The site addressed here on muconolactone Delta-isomerase poses a problem of mixed chemistry. Its largely helical surface sets aliphatic side chains among arginines, carboxylates and neutral polar groups, so a binder has to cover nonpolar surface while compensating the polar atoms that it separates from water. The binder is a nanobody (VHH) of 124 residues that meets the site with all three of its CDR loops.

Target sequence: MLFHVRMDVAIPRDLDPAERDRLVAREKARALQLQEHGIWVHLWRVVGAYSNISVFDVQDTGELHDLLWSLPLFPFMRVEVTALTEHPSTQRAGQTVAEPTVRPPHT

Starting nanobody: QVQLVESGGGLVQAGGSLRLSCAASGFSRFLPYMAWFRRAPGKEREFVAAIDGLDGDTYYTDSVKGRFTISRDHAKNTVSLQMNSLRPEDTAVYYCARRLRYDDYFSPELFDYWGQGTRVTVSA

Here is the predicted structure of the unmutated complex.
């Protein structure tokens, strides 16, 4: 299942700078791990903000919850989740638009 | 609901082997670490070993490297600690623990779920 997730990060200004740097490094390591496994499919910087727009591919909402809560910076995040499904007008790689077709039956 | 149940403790002679098991329920693959800690009489809990829930990367305290092996059985949803070449100083109550957040620190206060513990006694 695909989930669109917006994360807005606000690290407290009074957090010890060494602890902040450590947590940021661990967040980066976790993000790279999840990307390498094909779980964190899209990760984009929101221009001008300490925020991202991301897409996750996980089994269900329980997995997404555990994933988000595992993030080192989660205590400093505001998270917005939107569930996604396939759009009927989505063009697939190698799909040719030649003539109107009957939609394939779903299983 | 997360539950952790340790088993496999007992009495063993120095140089012997023992296998601890931790039955775990309510886990997902995104829980970053399962770990073993131990508490010797009159001492604080100390880190023994950890395994990453996604990559399976392992971490050990120096005193057990090369003697202890942490592993995960995906089919049985268990985490195990194989303890070889046991020494009297390995005598302790061994605890299975879980943490939610991804971090490279293994201090006991960073773990949010604990088993009841299983006693290991290594006789000279």
């Amino acid at each position: 299942m695909l989930f669109h997730v917006r994360m807005d990060v606000a690290i407290p200004r009074d957090l010890d700078p060494a602890e902040r740097d450590r947590l940021v490094a661990r967040e980066k390591a976790r993000a790279l791990q999840l990307q390498e496994h094909g779980i964190w499919v899209h990760l984009w910087r929101v221009v001008g903000a300490y925020s991202n727009i991301s897409v996750f591919d996980v089994q269900d909402t329980g997995e997404l919850h555990d994933l988000l809560w595992s993030l080192p910076l989660f205590p400093f995040m505001r998270v917005e989740v939107t569930a996604l499904t396939e759009h009927p007008s989505t063009q697939r790689a190698g799909q040719t638009v030649a003539e109107p077709t009957v939609r394939p039956p779903h299983t | 609901q997360v539950q952790l149940v340790e088993s496999g403790g007992g009495l063993v002679q120095a140089g012997g082997s023992l296998r601890l098991s931790c039955a775990a329920s309510g886990f997902s693959r995104f829980l970053p670490y399962m770990a073993w800690f131990r508490r010797a009489p009159g001492k604080e809990r100390e880190f023994v070993a950890a395994i990453d829930g996604l990559d399976g990367d392992t971490y050990y305290t120096d005193s057990v490297k090369g003697r202890f092996t942490i592993s995960r059985d995906h089919a049985k949803n268990t985490v195990s600690l194989q303890m070889n070449s046991l020494r009297p100083e390995d005598t302790a109550v061994y605890y299975c623990a879980r943490r939610l957040r991804y971090d490279d620190y293994f201090s006991p206060e960073l773990f949010d779920y604990w088993g009841q513990g299983t006693r290991v006694t290594v006789s000279a």

Residues are numbered sequentially along each chain, without an antibody numbering scheme. All structures and outcomes below are predictions rather than measurements, and real binding may differ. Each variant makes a swap in the nanobody and is compared with the running best, which is initially the starting design.

## Variant 1: Y102L

Y102L replaces a CDR3 tyrosine that lies against target residues R26, A29, R30 and P72, hydrogen-bonds to R26, and forms a main-chain hydrogen bond with the backbone of S70. The swap is expected to reduce affinity. The leucine variant cannot be placed reliably on the target, but its smaller side chain probably covers less of the surface that the ring spans.

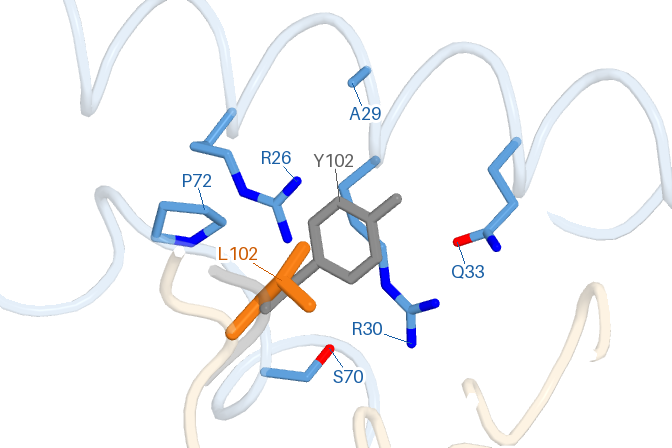
Y102L is shown with the old side chain in gray, the new one in orange, and target residues R26, A29, R30, Q33, S70 and P72 in blue. Each close-up shows one of several predicted models, with close polar atoms joined by dashes; a bond that most other predictions lack is treated as absent in the text.

## Variant 2: D55H

In CDR2, D55H exchanges an aspartate that hydrogen-bonds to the target's Q33 and H37. The predicted effect is strongly negative, and no dependable binding geometry emerges. A compact carboxylate can accept bonds from both partners, an arrangement that the bulkier imidazole is unlikely to reproduce.

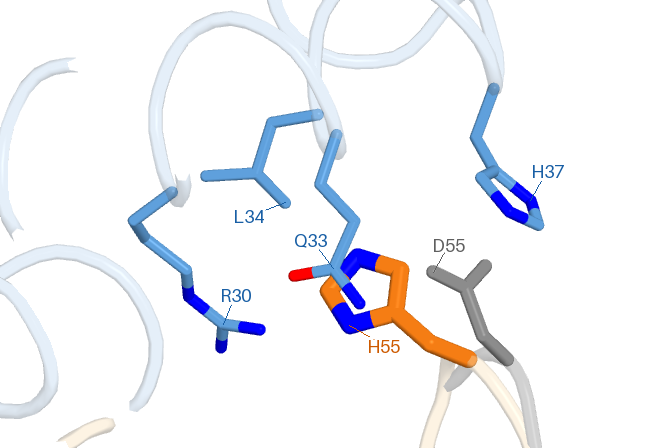
D55H is laid onto the earlier design's pose beside target residues R30, Q33, L34 and H37.

## Variant 3: L54H

L54H alters the neighboring leucine, which rests on target residues Q33, H37 and I39. This swap is computed to be highly unfavorable. The position of the nanobody becomes uncertain, perhaps because a flat, polar ring substitutes poorly for aliphatic packing at the end of the target helix.

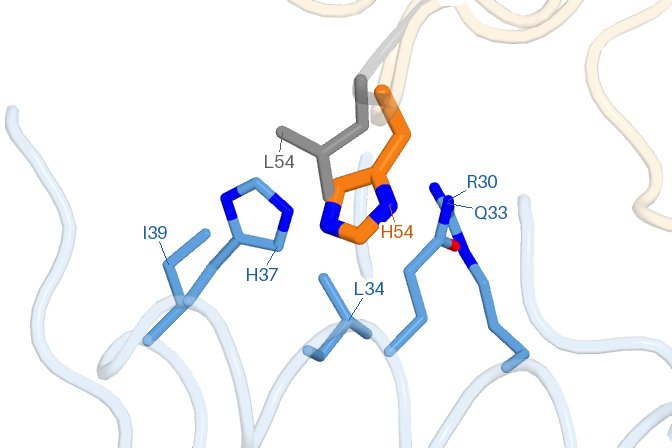
L54H is superimposed on the earlier design's pose near target residues Q33, H37 and I39.

## Variant 4: L100A

L100A shortens a CDR3 leucine that leans on the target's W69. The swap is predicted to stabilize the complex, and the variant becomes the running best. Alanine only grazes target residues W69 and S70, so added contact does not explain the gain. Removing bulk may let the loop settle more comfortably.

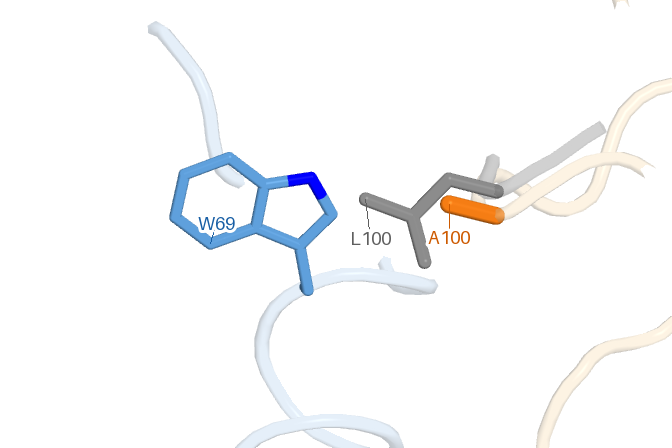
L100A is shown next to target residue W69.

## Variant 5: L54T

With L100A carried forward, L54T replaces a leucine that now touches the target's Q33 and H37. A large loss of affinity is expected, and the complex has no well-defined arrangement. Threonine is shorter, more polar and branched near the backbone, any of which could spoil the fit that leucine provides.

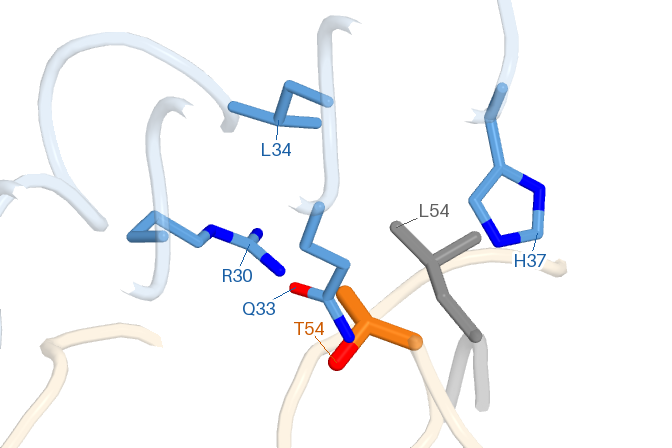
L54T is laid onto the earlier design's pose with target residues R30, Q33, L34 and H37.

## Variant 6: F30L

F30L changes a CDR1 phenylalanine that nestles among target residues L34, I39, V58, E63, D66 and L67 while its backbone hydrogen-bonds to R30. Predicted affinity is essentially unchanged, and the running best keeps phenylalanine. Leucine preserves the backbone bond and still reaches the target's I39, E63 and L67, although the bond from binder D55 to target H37 disappears. A smaller hydrophobic group apparently serves this patch about as well.

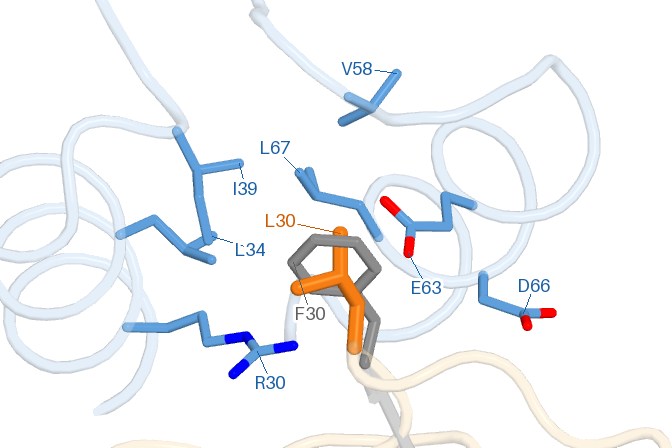
F30L is shown among target residues R30, L34, I39, V58, E63, D66 and L67.

## Variant 7: S28G

S28G removes the side chain of a CDR1 serine that touches the target's D66 and hydrogen-bonds to it. By the score, the variant is far inferior. Its placement is too uncertain for contacts to be assigned, but glycine has no hydroxyl to offer the carboxylate and may also loosen the loop.

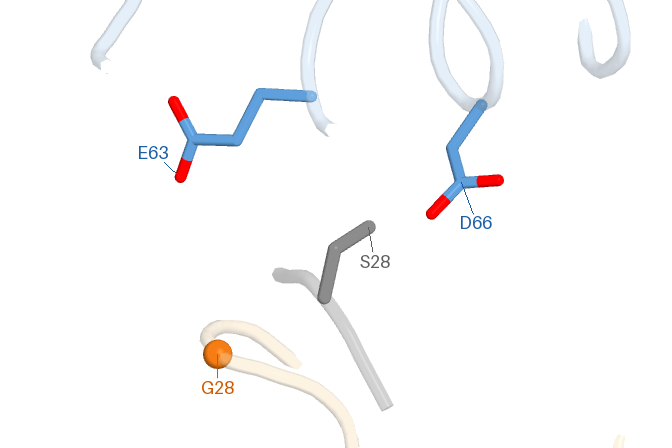
S28G is superimposed on the earlier design's pose beside target residues E63 and D66.

## Variant 8: F30Y

F30Y adds a hydroxyl to the ring seated against the target's L34, I39, V58, E63, D66 and L67. The predicted effect is negative. Tyrosine keeps the backbone bond to target R30 but packs only against I39, V58 and E63. Binder S28 gains contact with target E63 while losing its bond to D66, and the salt bridge from binder R29 to E63 breaks. Accommodating a hydroxyl in a largely nonpolar patch probably displaces CDR1.

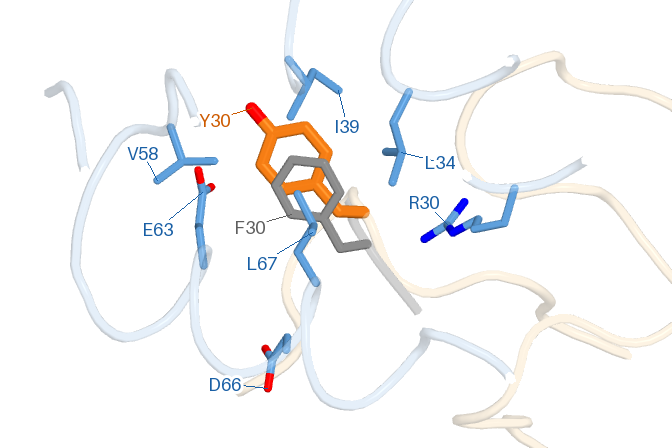
F30Y is drawn with target residues R30, L34, I39, V58, E63, D66 and L67.

## Variant 9: D52E

D52E lengthens by one methylene a CDR2 aspartate that hydrogen-bonds to the target's Q33. The swap is expected to enhance affinity greatly and joins L100A in the running best. Glutamate retains the Q33 bond and adds a salt bridge with target R30. Elsewhere, binder Y33 gains a hydrogen bond to target R26 and binder S28 meets target E63, while binder L54 leaves target H37. The likely advantage is reach, since the same charge can now serve both partners.

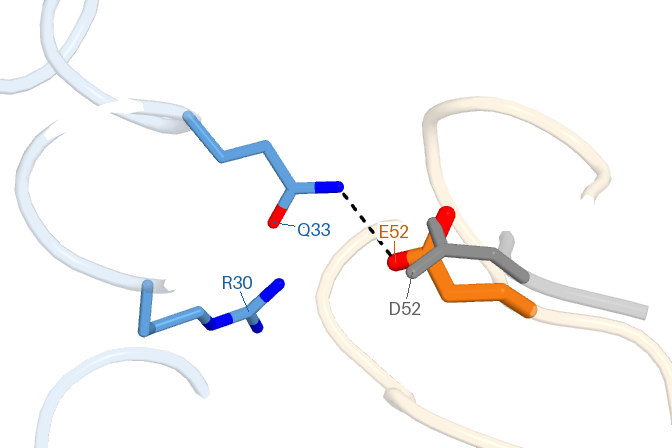
D52E is shown with target residues R30 and Q33.

## Variant 10: E52L

E52L puts leucine in place of the glutamate that links the target's R30 and Q33. This swap is predicted to destabilize the complex severely, leaving no trustworthy pose. Leucine has comparable bulk but can form neither polar interaction, which suggests that the position depends on a well-placed carboxylate.

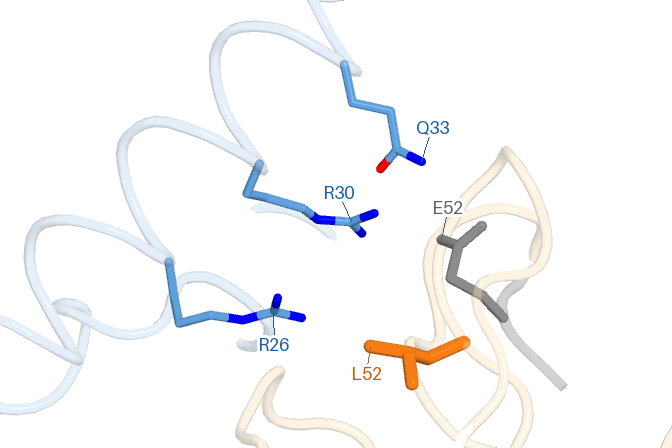
E52L appears beside target residues R26, R30 and Q33.

## Variant 11: L54I

L54I moves the branch point of a leucine whose target contact in the running best is Q33. The change is computed to be unfavorable. Isoleucine touches both Q33 and H37 on the target, so lost contact does not account for the result. Because hydrophobicity barely changes, the position seems sensitive to side-chain shape.

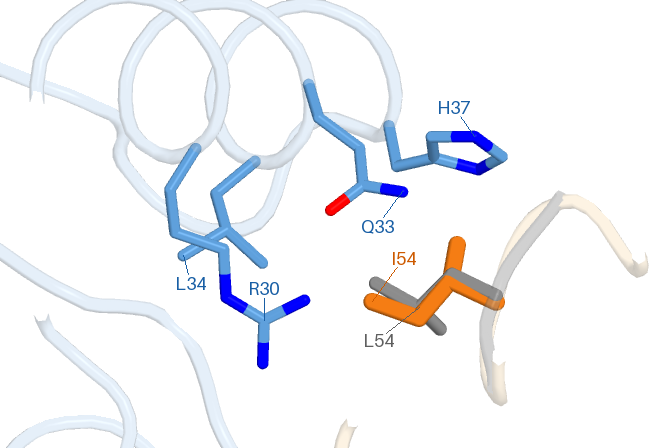
L54I is shown against target residues R30, Q33, L34 and H37.

## Variant 12: P32V

P32V replaces a CDR1 proline that sits against the target's S70. Affinity is expected to fall. Valine still meets S70, but binder S28 no longer packs against target D66, and binder F30 loses its backbone bond to target R30. The proline ring may hold the loop in a shape that positions these neighbors.

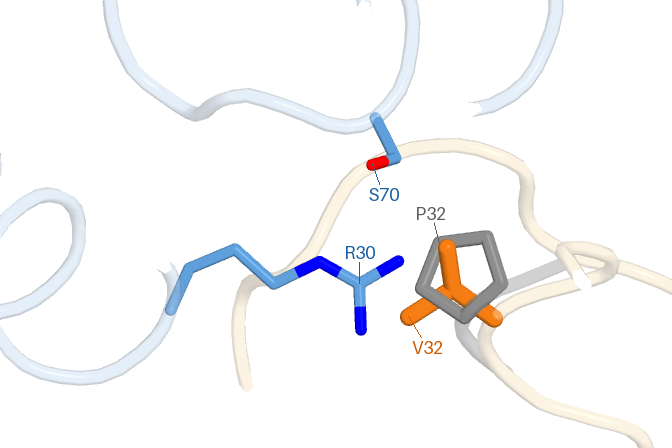
P32V is drawn with target residues R30 and S70.

## Variant 13: G53W

G53W installs an indole at a CDR2 glycine that has no persistent contact with the target. The predicted effect is positive, and the swap is carried forward with D52E/L100A. Tryptophan makes no lasting target contact either. Binder L31 now touches target D66, while binder S28 and R29 lose packing against target E63. These shifts do not clearly explain the gain, which may arise indirectly through loop conformation.

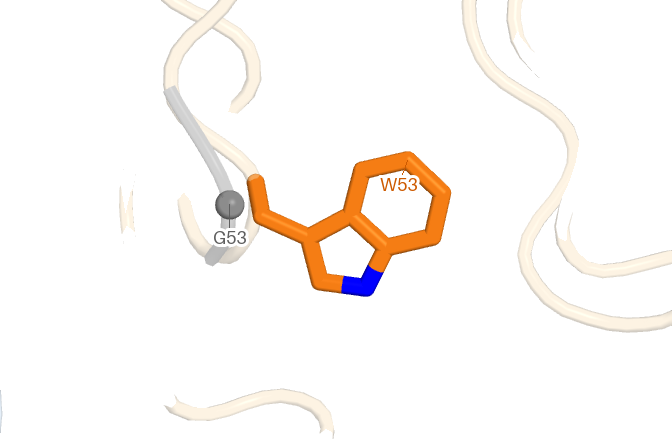
G53W is shown alone, with no target residue close enough to be drawn.

## Variant 14: P32Q

P32Q substitutes a flexible amide side chain for the proline beside the target's S70. The variant is markedly inferior by the score. Glutamine contacts target R30 as well as S70, but binder Y33 loses its bond to target R26, and binder R101 withdraws from target S70 and P72. As with valine, the cost seems to lie in disturbing other residues, here extending into CDR3.

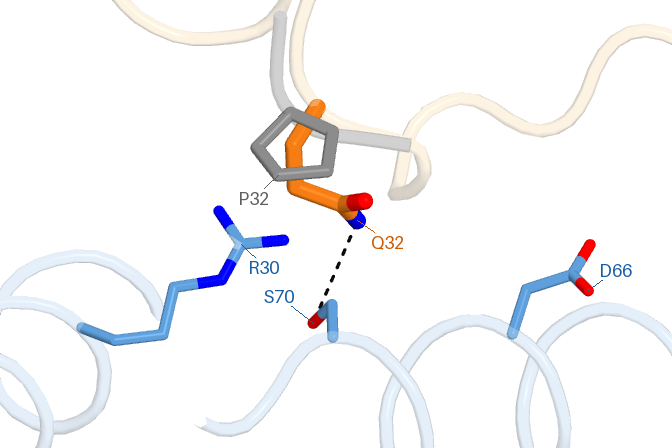
P32Q appears next to target residues R30 and S70.

## Variant 15: Y102W

Y102W enlarges the ring that covers the target's R26, A29, R30 and P72, at a position whose backbone bonds to that of target S70. The swap is predicted to destabilize the complex. Tryptophan keeps the backbone bond and most of the packing, and it touches and hydrogen-bonds to target Q33, but it gives up P72. Together with the leucine variant, this suggests that tyrosine fits the space better than a smaller or larger group.

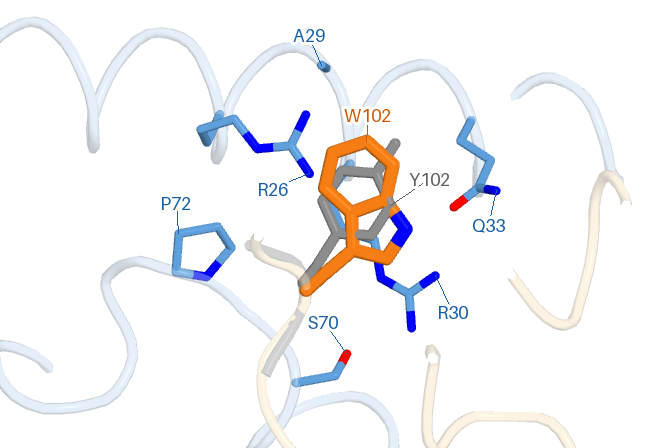
Y102W is shown among target residues R26, A29, R30, Q33, S70 and P72.

## Variant 16: Y33K

Y33K exchanges a CDR1 tyrosine that hydrogen-bonds to the target's R26. The result is computed to be strongly unfavorable. Lysine brings a positive charge close to R26, and the salt bridges from binder E52 to target R30 and from binder D104 to target R26 are lost. New hydrogen bonds from binder Y102 and Y105 to target R26 and R22, respectively, do not appear to compensate. Repulsion along this arginine-rich helix is the likely cause.

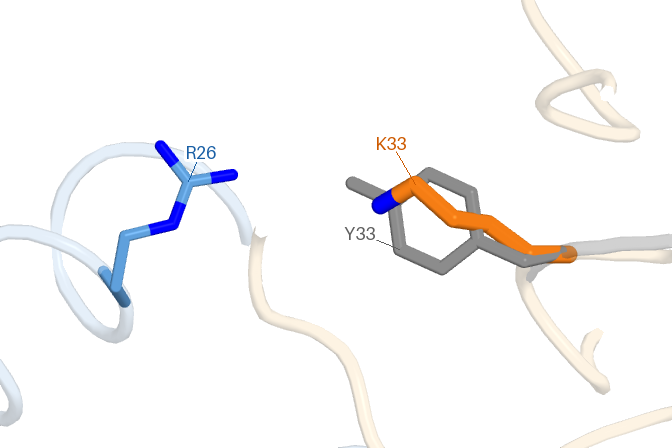
Y33K is drawn beside target residue R26.

## The overall best design

The best design carries D52E/G53W/L100A. It is far superior to the starting nanobody by the score, and its interface is predicted with confidence.

Final nanobody: QVQLVESGGGLVQAGGSLRLSCAASGFSRFLPYMAWFRRAPGKEREFVAAIEWLDGDTYYTDSVKGRFTISRDHAKNTVSLQMNSLRPEDTAVYYCARRARYDDYFSPELFDYWGQGTRVTVSA

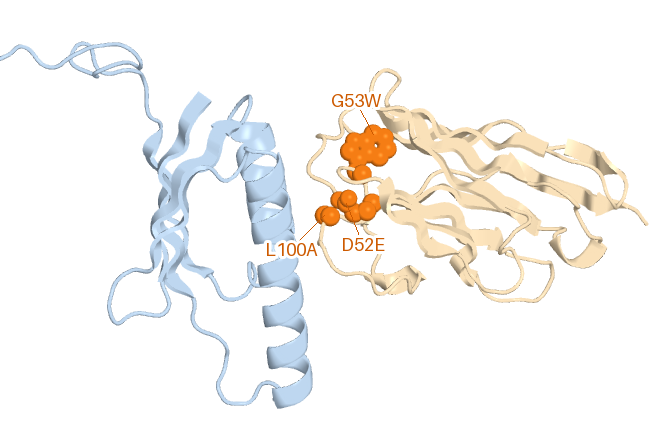
The whole final complex is shown with the target in pale blue, the binder in pale orange, and the side chains that differ from the start as orange spheres.

## What the target favors in a binder

Along the target helix bearing R22, R26, R30, Q33 and H37, the predictions favor carboxylates and hydrogen-bonding groups of suitable length. On the binder, glutamate at 52 reaches target R30 and Q33, aspartate at 55 engages Q33 and H37, and tyrosine at 33 bonds to R26. Binder D103 and D104 pair with target R22 and R26, although no variant tests them. Opposite the target's acidic E63 and D66, the complementary groups are the binder's S28 hydroxyl and its R29, the latter also untested.

Between these polar contacts, shape appears decisive. Binder position 30 suits a nonpolar side chain, either phenylalanine or leucine, against the patch around target I39 and L67. Among the residues tried, the predictions prefer leucine at 54, proline at 32 and tyrosine at 102. They also favor alanine at 100 and tryptophan at 53, for reasons that direct contacts leave open.

The changes to avoid, on this computed evidence, are a positive charge beside target R26, removal of the binder's carboxylates at 52 and 55 or its hydroxyl at 28, an added hydroxyl at 30, and polar or beta-branched side chains at 54. An extra contact at the swapped residue is no assurance of higher predicted affinity, particularly when contacts elsewhere in the loops are lost.